The target was beta-2-microglobulin from Ictalurus punctatus: KESPPKIQVYSRNPGEFGKENTLICHVSDFHPPDITIDLLKNGEVIPNAEQTDLAFEKGWKFHLTKSVSFTPTSNDKFTCRVRHLKETKNISWEPDM

The starting antibody Fv, numbered sequentially along its heavy (H:) and light (L:) chains, was: VH: QVQLQESGPGLVKPSETLSLTCTVSGFSLSDYFFHWVRQAPGKGLEWLGVIISRGYTIYNTPFTSRLTISVDTSKNQFSLKLSSVTAADTAVYYCARDNDEDSFHWGQGTLVTVSS VL: EIVLTQSPDFQSVTPKEKVTITCRASQSVSNYLHWYQQKPDQSPKLLIKHASELDSGIPSRFSGSGSGTDFTLTINSLEAEDAATYYCQQGYSDPITFGQGTKLEIK

Computed backbone of the complex, before any changes:
Amino acid sequence: KESPPKIQVYSRNPGEFGKENTLICHVSDFHPPDITIDLLKNGEVIPNAEQTDLAFEKGWKFHLTKSVSFTPTSNDKFTCRVRHLKETKNISWEPDM
Amino acid sequence: QVQLQESGPGLVKPSETLSLTCTVSGFSLSDYFFHWVRQAPGKGLEWLGVIISRGYTIYNTPFTSRLTISVDTSKNQFSLKLSSVTAADTAVYYCARDNDEDSFHWGQGTLVTVSS
Amino acid sequence: EIVLTQSPDFQSVTPKEKVTITCRASQSVSNYLHWYQQKPDQSPKLLIKHASELDSGIPSRFSGSGSGTDFTLTINSLEAEDAATYYCQQGYSDPITFGQGTKLEIK
């Protein structure tokens, strides 16, 4: 049965500008497992992101985490773009909210 | 009626790679999840892994370093390769389809014996 | 990993008697618990899906009950053809796991 993804965007450490950090997008509770997750800086895909192996719980609801190293600045917008079942969701990273 | 048929060599030498194919008839591979399960003689059932419609795989933890499950959509087949086999890998190997969310419909199984 | 423990491991039974097999999960699997019958030299055959739903073509003497961690397969009037090994399987989360099996023989 189809289930849309739940999306959480956060950083590993508090979002201090100018400090190296990790941008994390955790995507959960989705079915079917076909999904695309991109981490974006100002609309462009950040290279070298890592993604966990696909896993499921609760009867074939899947979860994935995608992460990448970054150094945030106040002028940059970071987003997680998730495409699932022809729908696209964009969730912005909110530093220290 | 959907049919699943395992095929491959019945005898494999230790340290070599066990290779099996499951041929699927009556539907497209993209519509379902496909599993491999094995059963050592006189023993219980052991799930090896699943391949999902876009070619994503999930493997049971003990097998992550030795197991590859793959799909050939042009032949309507999916395959299992298990490397570095030992006598402990002797078993009947079943392919299975999951179309009721998480219950299985099974192929007939094929015995693979690992012996010199 | 969710461990499924069946009870008993083995039971010798008389035809026409009621037989009960249990399956206990190490953590909740909700109703994602299935039962299979396996006769010698045959593939497992789905009997009960989602704890209590009889698969198509399965005789009504088979029934399943339970939710969460404790599940039961019942054969209300055993027939000679029911001599087999029975397995529970959870499909709640990876890795998919099976119980160790319960072998039924006819006295």
């Amino acid at each position: 049965k189809e289930s849309p993804p739940k999306i959480q965007v956060y950083s590993r450490n508090p979002g201090e500008f100018g400090k190296e950090n990790t941008l994390i997008c955790h995507v959960s509770d989705f079915h079917p497992p076909d999904i695309t997750i991109d981490l974006l800086k100002n609309g462009e895909v950040i290279p070298n992101a890592e993604q966990t192996d696909l896993a499921f719980e609760k009867g074939w609801k899947f979860h994935l985490t995608k992460s990448v190293s970054f150094t945030p600045t106040s002028n940059d917008k970071f987003t997680c773009r998730v495409r699932h079942l022809k729908e696209t969701k964009n969730i912005s990273w909110e530093p220290d909210m | 009626q959907v049919q699943l048929q395992e095929s491959g060599p019945g005898l494999v030498k230790p340290s070599e790679t066990l290779s099996l194919t499951c041929t699927v008839s009556g539907f497209s591979l993209s519509d379902y999840f496909f599993h491999w399960v094995r059963q050592a003689p006189g023993k219980g059932l052991e799930w090896l892994g699943v391949i999902i419609s876009r070619g994503y795989t999930i493997y049971n933890t003990p097998f992550t370093s030795r197991l590859t499950i793959s799909v050939d959509t042009s032949k309507n087949q999916f395959s299992l390769k298990l490397s570095s086999v030992t006598a402990a890998d002797t078993a009947v190997y079943y392919c299975a389809r999951d179309n009721d969310e998480d219950s299985f419909h099974w192929g007939q199984g094929t015995l693979v014996t690992v012996s010199s | 990993e969710i461990v499924l423990t069946q009870s008993p491991d083995f039971q010798s039974v008389t035809p026409k008697e009621k037989v009960t097999i249990t399956c206990r999960a190490s953590q909740s699997v909700s109703n994602y618990l299935h039962w299979y019958q396996q006769k010698p030299d045959q593939s497992p055959k789905l009997l009960i899906k989602h704890a209590s739903e009889l698969d198509s073509g399965i005789p009504s003497r088979f029934s399943g009950s339970g939710s969460g961690t404790d599940f039961t397969l019942t054969i209300n009037s055993l027939e000679a053809e029911d001599a087999a090994t029975y397995y529970c399987q959870q499909g709640y989360s990876d890795p998919i796991t099976f119980g160790q099996g319960t072998k039924l023989e006819i006295k």

All structures and binding effects described here were computed, and none was measured.

The first candidate, H:Y56W + H:I58V, left predicted affinity about the same. In the starting design, both CDR-H2 residues lay against the target's Leu54, and H:Ile58 also reached target Phe56. The larger ring and shorter aliphatic side chain could not be placed reliably, so their contacts were unknown. The starting design was retained.

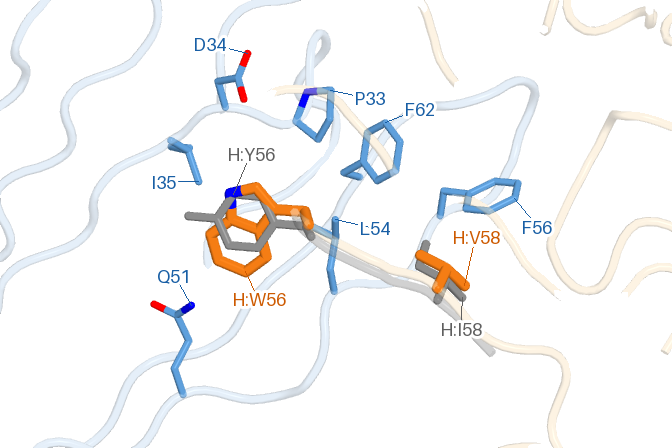
H:Y56W + H:I58V near target Leu54, Phe56 and Phe62, with old side chains in gray, new ones in orange and target residues in blue. These views use one predicted model apiece and draw its polar contacts as dashes; the text counts only contacts that most of the models share.

H:V50H + L:D94Q was predicted to impair binding and was dropped. H:Val50 had rested against target Trp60, while L:Asp94 in CDR-L3 had packed against target Phe56 and hydrogen-bonded to its backbone through both main chain and side chain. The new geometry was uncertain. A polar imidazole may have suited Trp60 poorly, or glutamine may have been too long to keep the side-chain bond.

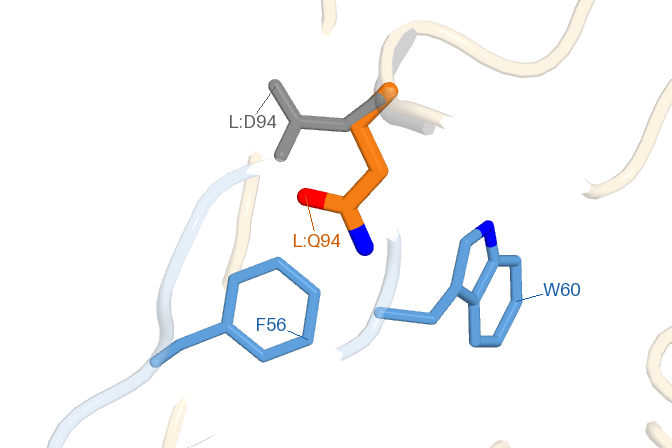
L:D94Q beside target Phe56 and Trp60, with the old binder superimposed on the new pose.

H:D98N + L:G91I + L:D94T made no appreciable difference to predicted binding. H:Asp98 had only grazed target Trp60, and L:Gly91 target Phe56 and Gly59, so only L:Asp94 had substantial contacts to lose. The model gave no dependable view of the replacements, and none was kept.

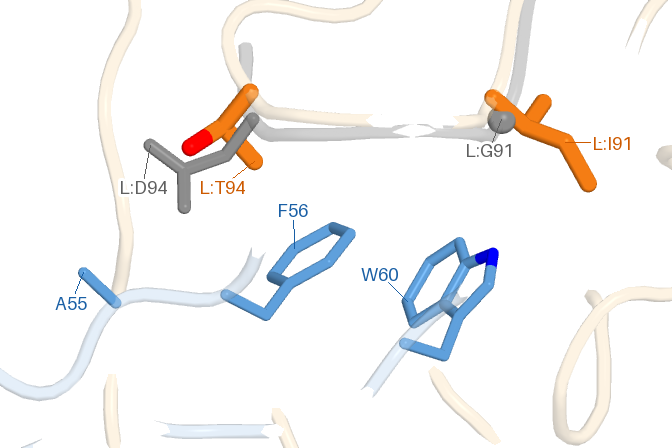
L:D94T and L:G91I with target Ala55, Phe56 and Trp60.

With H:F33Y + H:F34W + L:D94S, predicted affinity increased, and this became the best design so far. H:Phe33 in CDR-H1 had contacted target His31 and Trp60. Tyrosine kept the Trp60 packing and, with its added hydroxyl, hydrogen-bonded to His31. L:Ser94 reproduced the aspartate's interactions with target Phe56, so these needed no charge, and H:34 made no stable target contact as either residue. The His31 bond was a plausible source of the gain, though the mutations were not tested separately.

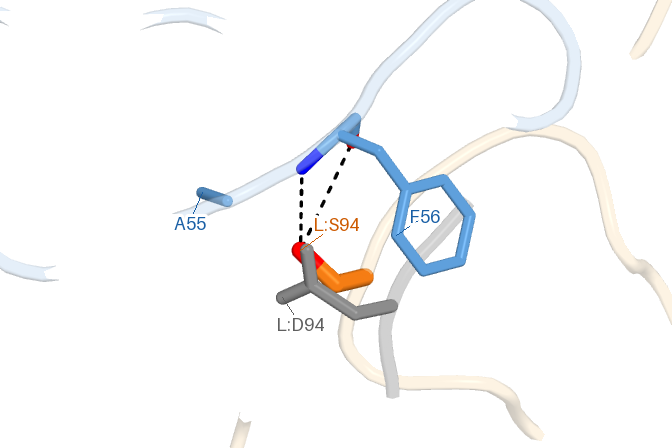
L:D94S next to target Ala55 and Phe56.

Adding H:S103G was predicted to be neutral, and it was not carried forward. Neither serine nor glycine at this CDR-H3 position engaged the target consistently.

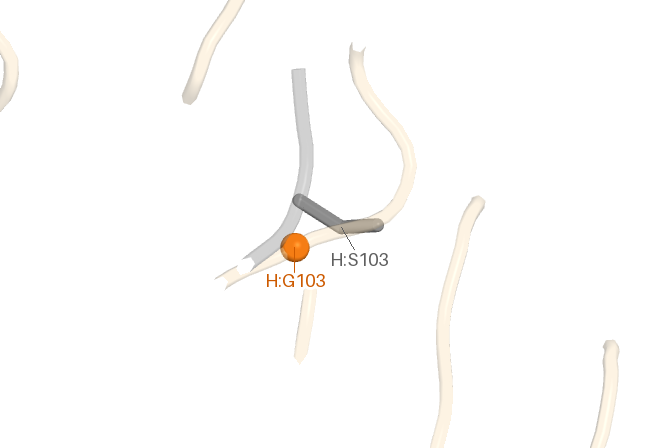
H:S103G, with no target residue near enough to draw.

H:D98N + L:Y32F + L:G91T gave a predicted gain, and all three were kept. L:Tyr32 had lain against the target's Lys58 and Gly59 and hydrogen-bonded to the Lys58 backbone; phenylalanine retained only the Gly59 contact. H:Asn98 still just brushed target Trp60, and L:Thr91 lightly touched it as well as Phe56 and Gly59. Elsewhere, H:Asp102 gained a hydrogen bond to Trp60 and L:Ile96 gained packing against it. Better seating of that indole may have outweighed the lost bond.

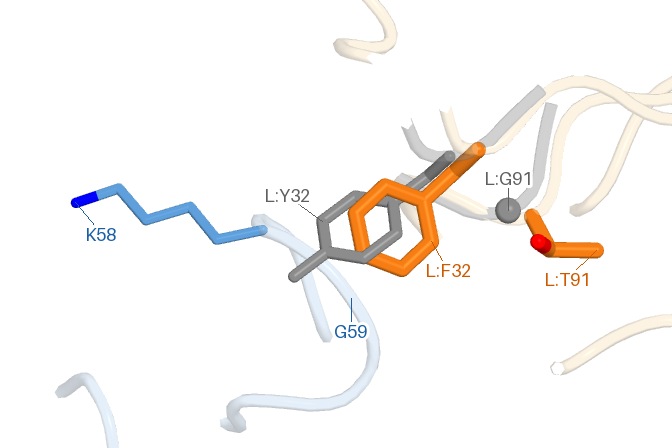
L:Y32F and L:G91T alongside target Lys58 and Gly59.

The next candidate, H:R54D + L:S94L, was far less likely to bind, by the model, and was discarded. H:Arg54 had formed a salt bridge with target Asp34, so aspartate there risked charge repulsion. Leucine at L:94 added bulk and removed the hydroxyl that had bonded to the backbone of target Phe56. Either could have contributed, but there was no trustworthy structure to confirm it.

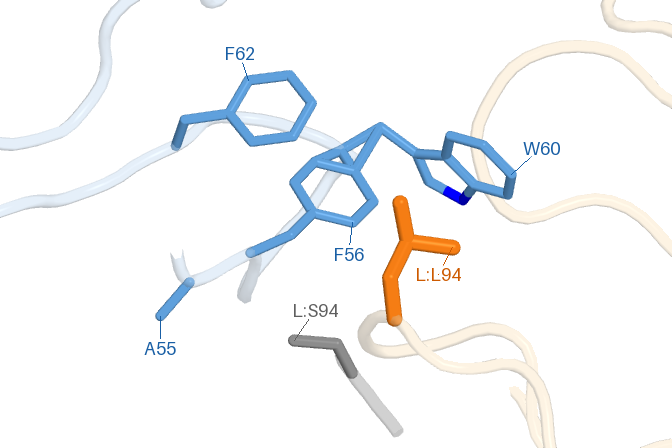
L:S94L with target Ala55, Phe56, Trp60 and Phe62.

For H:Y33V + L:S93R + L:S94Y, predicted affinity decreased sharply, and the best design so far stood. Valine lacked the ring and hydroxyl with which H:Tyr33 had engaged target Trp60 and His31. The two serines, which had sat against target Glu57 and Phe56, became much larger residues. Arginine might have complemented Glu57, but crowding along this strand was also possible, and the model left the arrangement unresolved.

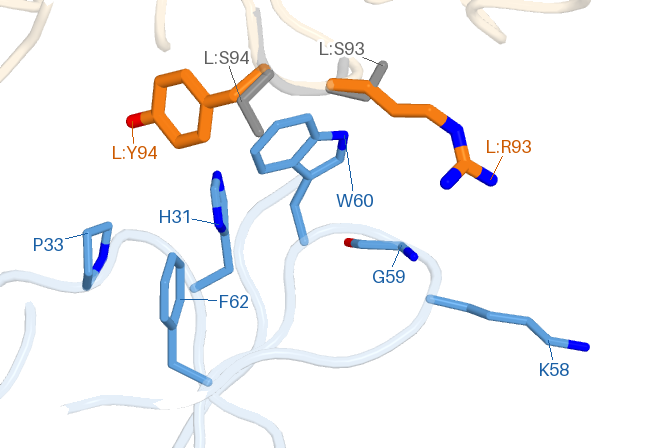
L:S94Y and L:S93R near target Lys58, Gly59 and Trp60, with the old binder overlaid on the new pose.

H:S53Y + H:D100E was expected to help slightly and was adopted. H:Ser53 had scarcely reached target Asp34, whereas tyrosine spread across Pro32, Pro33 and Asp34; proline rings make good partners for an aromatic face. H:100 had no persistent target contact before or after. H:Tyr56 also gained a hydrogen bond to target Asp34 and H:Asn98 settled against Trp60, while H:Ile52 lost its contact with Pro33.

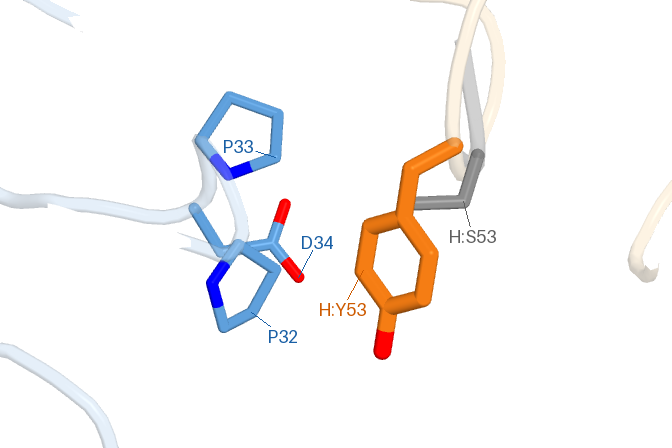
H:S53Y beside target Pro32, Pro33 and Asp34.

H:I52L + H:G55K + H:E101D was predicted to improve binding and became the best design so far. H:Ile52 had contacted only target Phe62, but leucine, which branches farther from the backbone, reached Pro33 too. The other two positions had no stable contacts before or after. H:Tyr53 gained a hydrogen bond to target His31, while H:Arg54 lost its salt bridge to Asp34 and H:Asn98 its packing on Trp60. A closer fit to the His31 loop may have more than compensated.

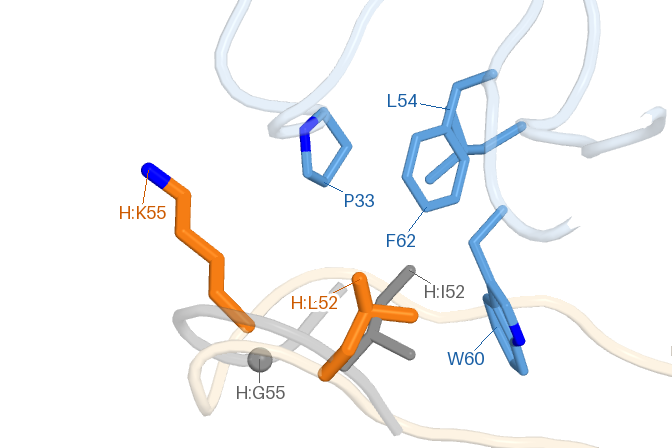
H:I52L and H:G55K with target Pro33, Leu54, Trp60 and Phe62.

The single mutation H:Y53I produced a predicted loss and was set aside. Isoleucine still met target Pro33 but gave up the Pro32 contact and the His31 hydrogen bond, suggesting that hydrophobicity alone could not replace tyrosine.

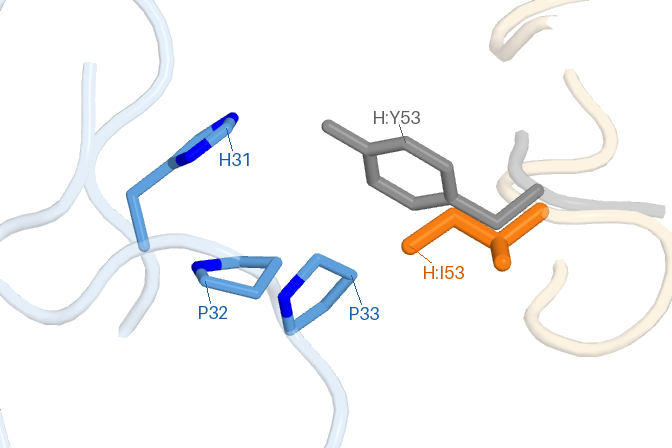
H:Y53I next to target His31, Pro32 and Pro33.

The reversion H:Y53S was expected to hurt, so tyrosine stayed. Serine hydrogen-bonded to target Asp34 instead of His31 and covered neither proline. H:Asn98 regained packing on target Trp60, but H:His35 lost its own, and H:Tyr56 lost its bond to Asp34. The new polar contact apparently did not make up for the missing ring.

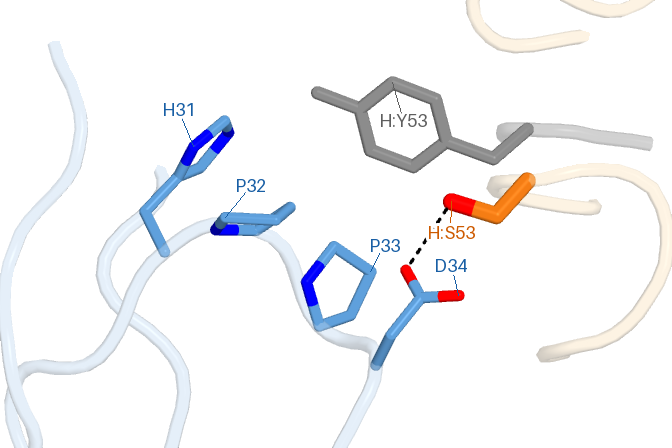
H:Y53S with target His31, Pro32, Pro33 and Asp34.

H:N99T made the design more likely to bind, by the model, and was kept. Neither residue held a lasting contact with the target, although H:Tyr53 now also packed against target His31. An indirect effect through the shape of CDR-H3 was possible, but the contacts did not establish a cause.

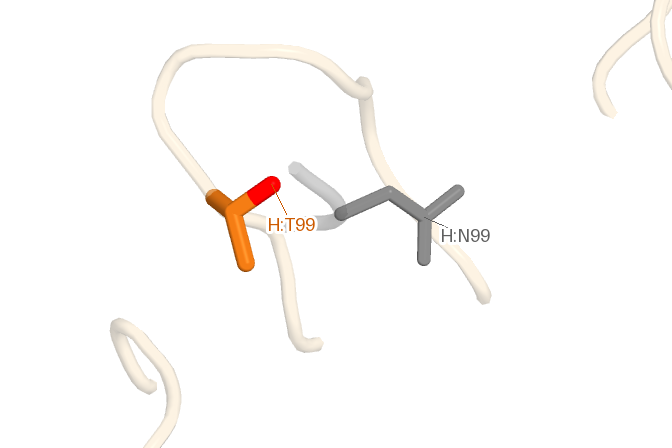
H:N99T, with no target residue within drawing range.

With H:Y53E + L:S30D, predicted affinity decreased, and neither mutation was retained. Glutamate touched only target Pro33, losing the tyrosine's interactions with His31 and Pro32. L:30 made no steady contact in either form. H:53 was therefore the likelier cause, in line with the single mutations there.

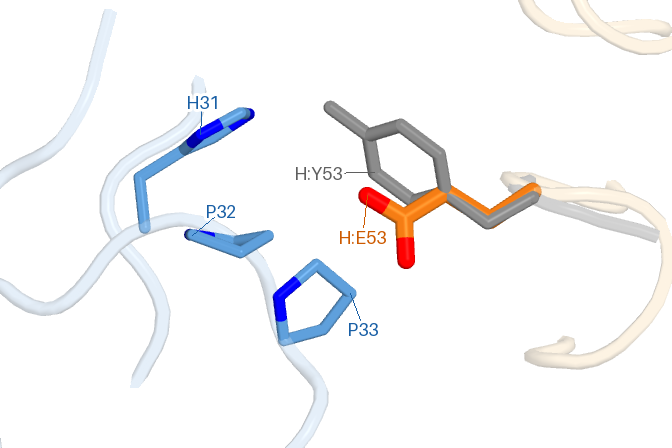
H:Y53E near target His31, Pro32 and Pro33.

The best design overall, predicted to bind far better than the start, carried H:F33Y + H:F34W + H:I52L + H:S53Y + H:G55K + H:D98N + H:N99T + H:D100E + H:E101D + L:Y32F + L:G91T + L:D94S.

Its sequence was: VH: QVQLQESGPGLVKPSETLSLTCTVSGFSLSDYYWHWVRQAPGKGLEWLGVILYRKYTIYNTPFTSRLTISVDTSKNQFSLKLSSVTAADTAVYYCARNTEDDSFHWGQGTLVTVSS VL: EIVLTQSPDFQSVTPKEKVTITCRASQSVSNFLHWYQQKPDQSPKLLIKHASELDSGIPSRFSGSGSGTDFTLTINSLEAEDAATYYCQQTYSSPITFGQGTKLEIK

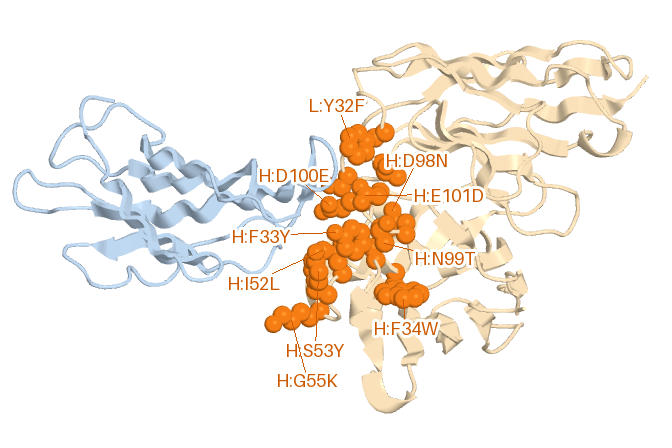
The whole final complex, with the target in pale blue, the binder in pale orange and side chains that differ from the start as orange spheres.

Against the target's loop from His31 to Asp34, the predictions favored tyrosines, which could both pack and hydrogen-bond: H:Tyr33 and H:Tyr53 bonded to His31, and H:Tyr56 to Asp34. The evidence was cleanest for H:Tyr53, which also covered both prolines. The target's hydrophobic residues were met by aliphatic side chains, with H:Leu52 on Pro33 and Phe62, H:Ile58 on Leu54, Ala55, Phe56 and Phe62, and L:Ile96 on Phe56 and Trp60. In the final model, H:Glu100 joined H:Tyr33 against target Trp60 and bonded to His31 and the Lys1 backbone.

Along the target's Phe56 to Gly59 stretch, the favored design paired backbone with backbone through L:Tyr92 and L:Ser94, with a small polar side chain at L:94 and the ring of L:Phe32 over Gly59. The predictions argued against small, aliphatic or acidic replacements for H:Tyr53. Less certainly, because these mutations came in combinations, they also disfavored long or bulky residues at L:94, arginine at L:93, valine at H:33, histidine at H:50 and aspartate at H:54.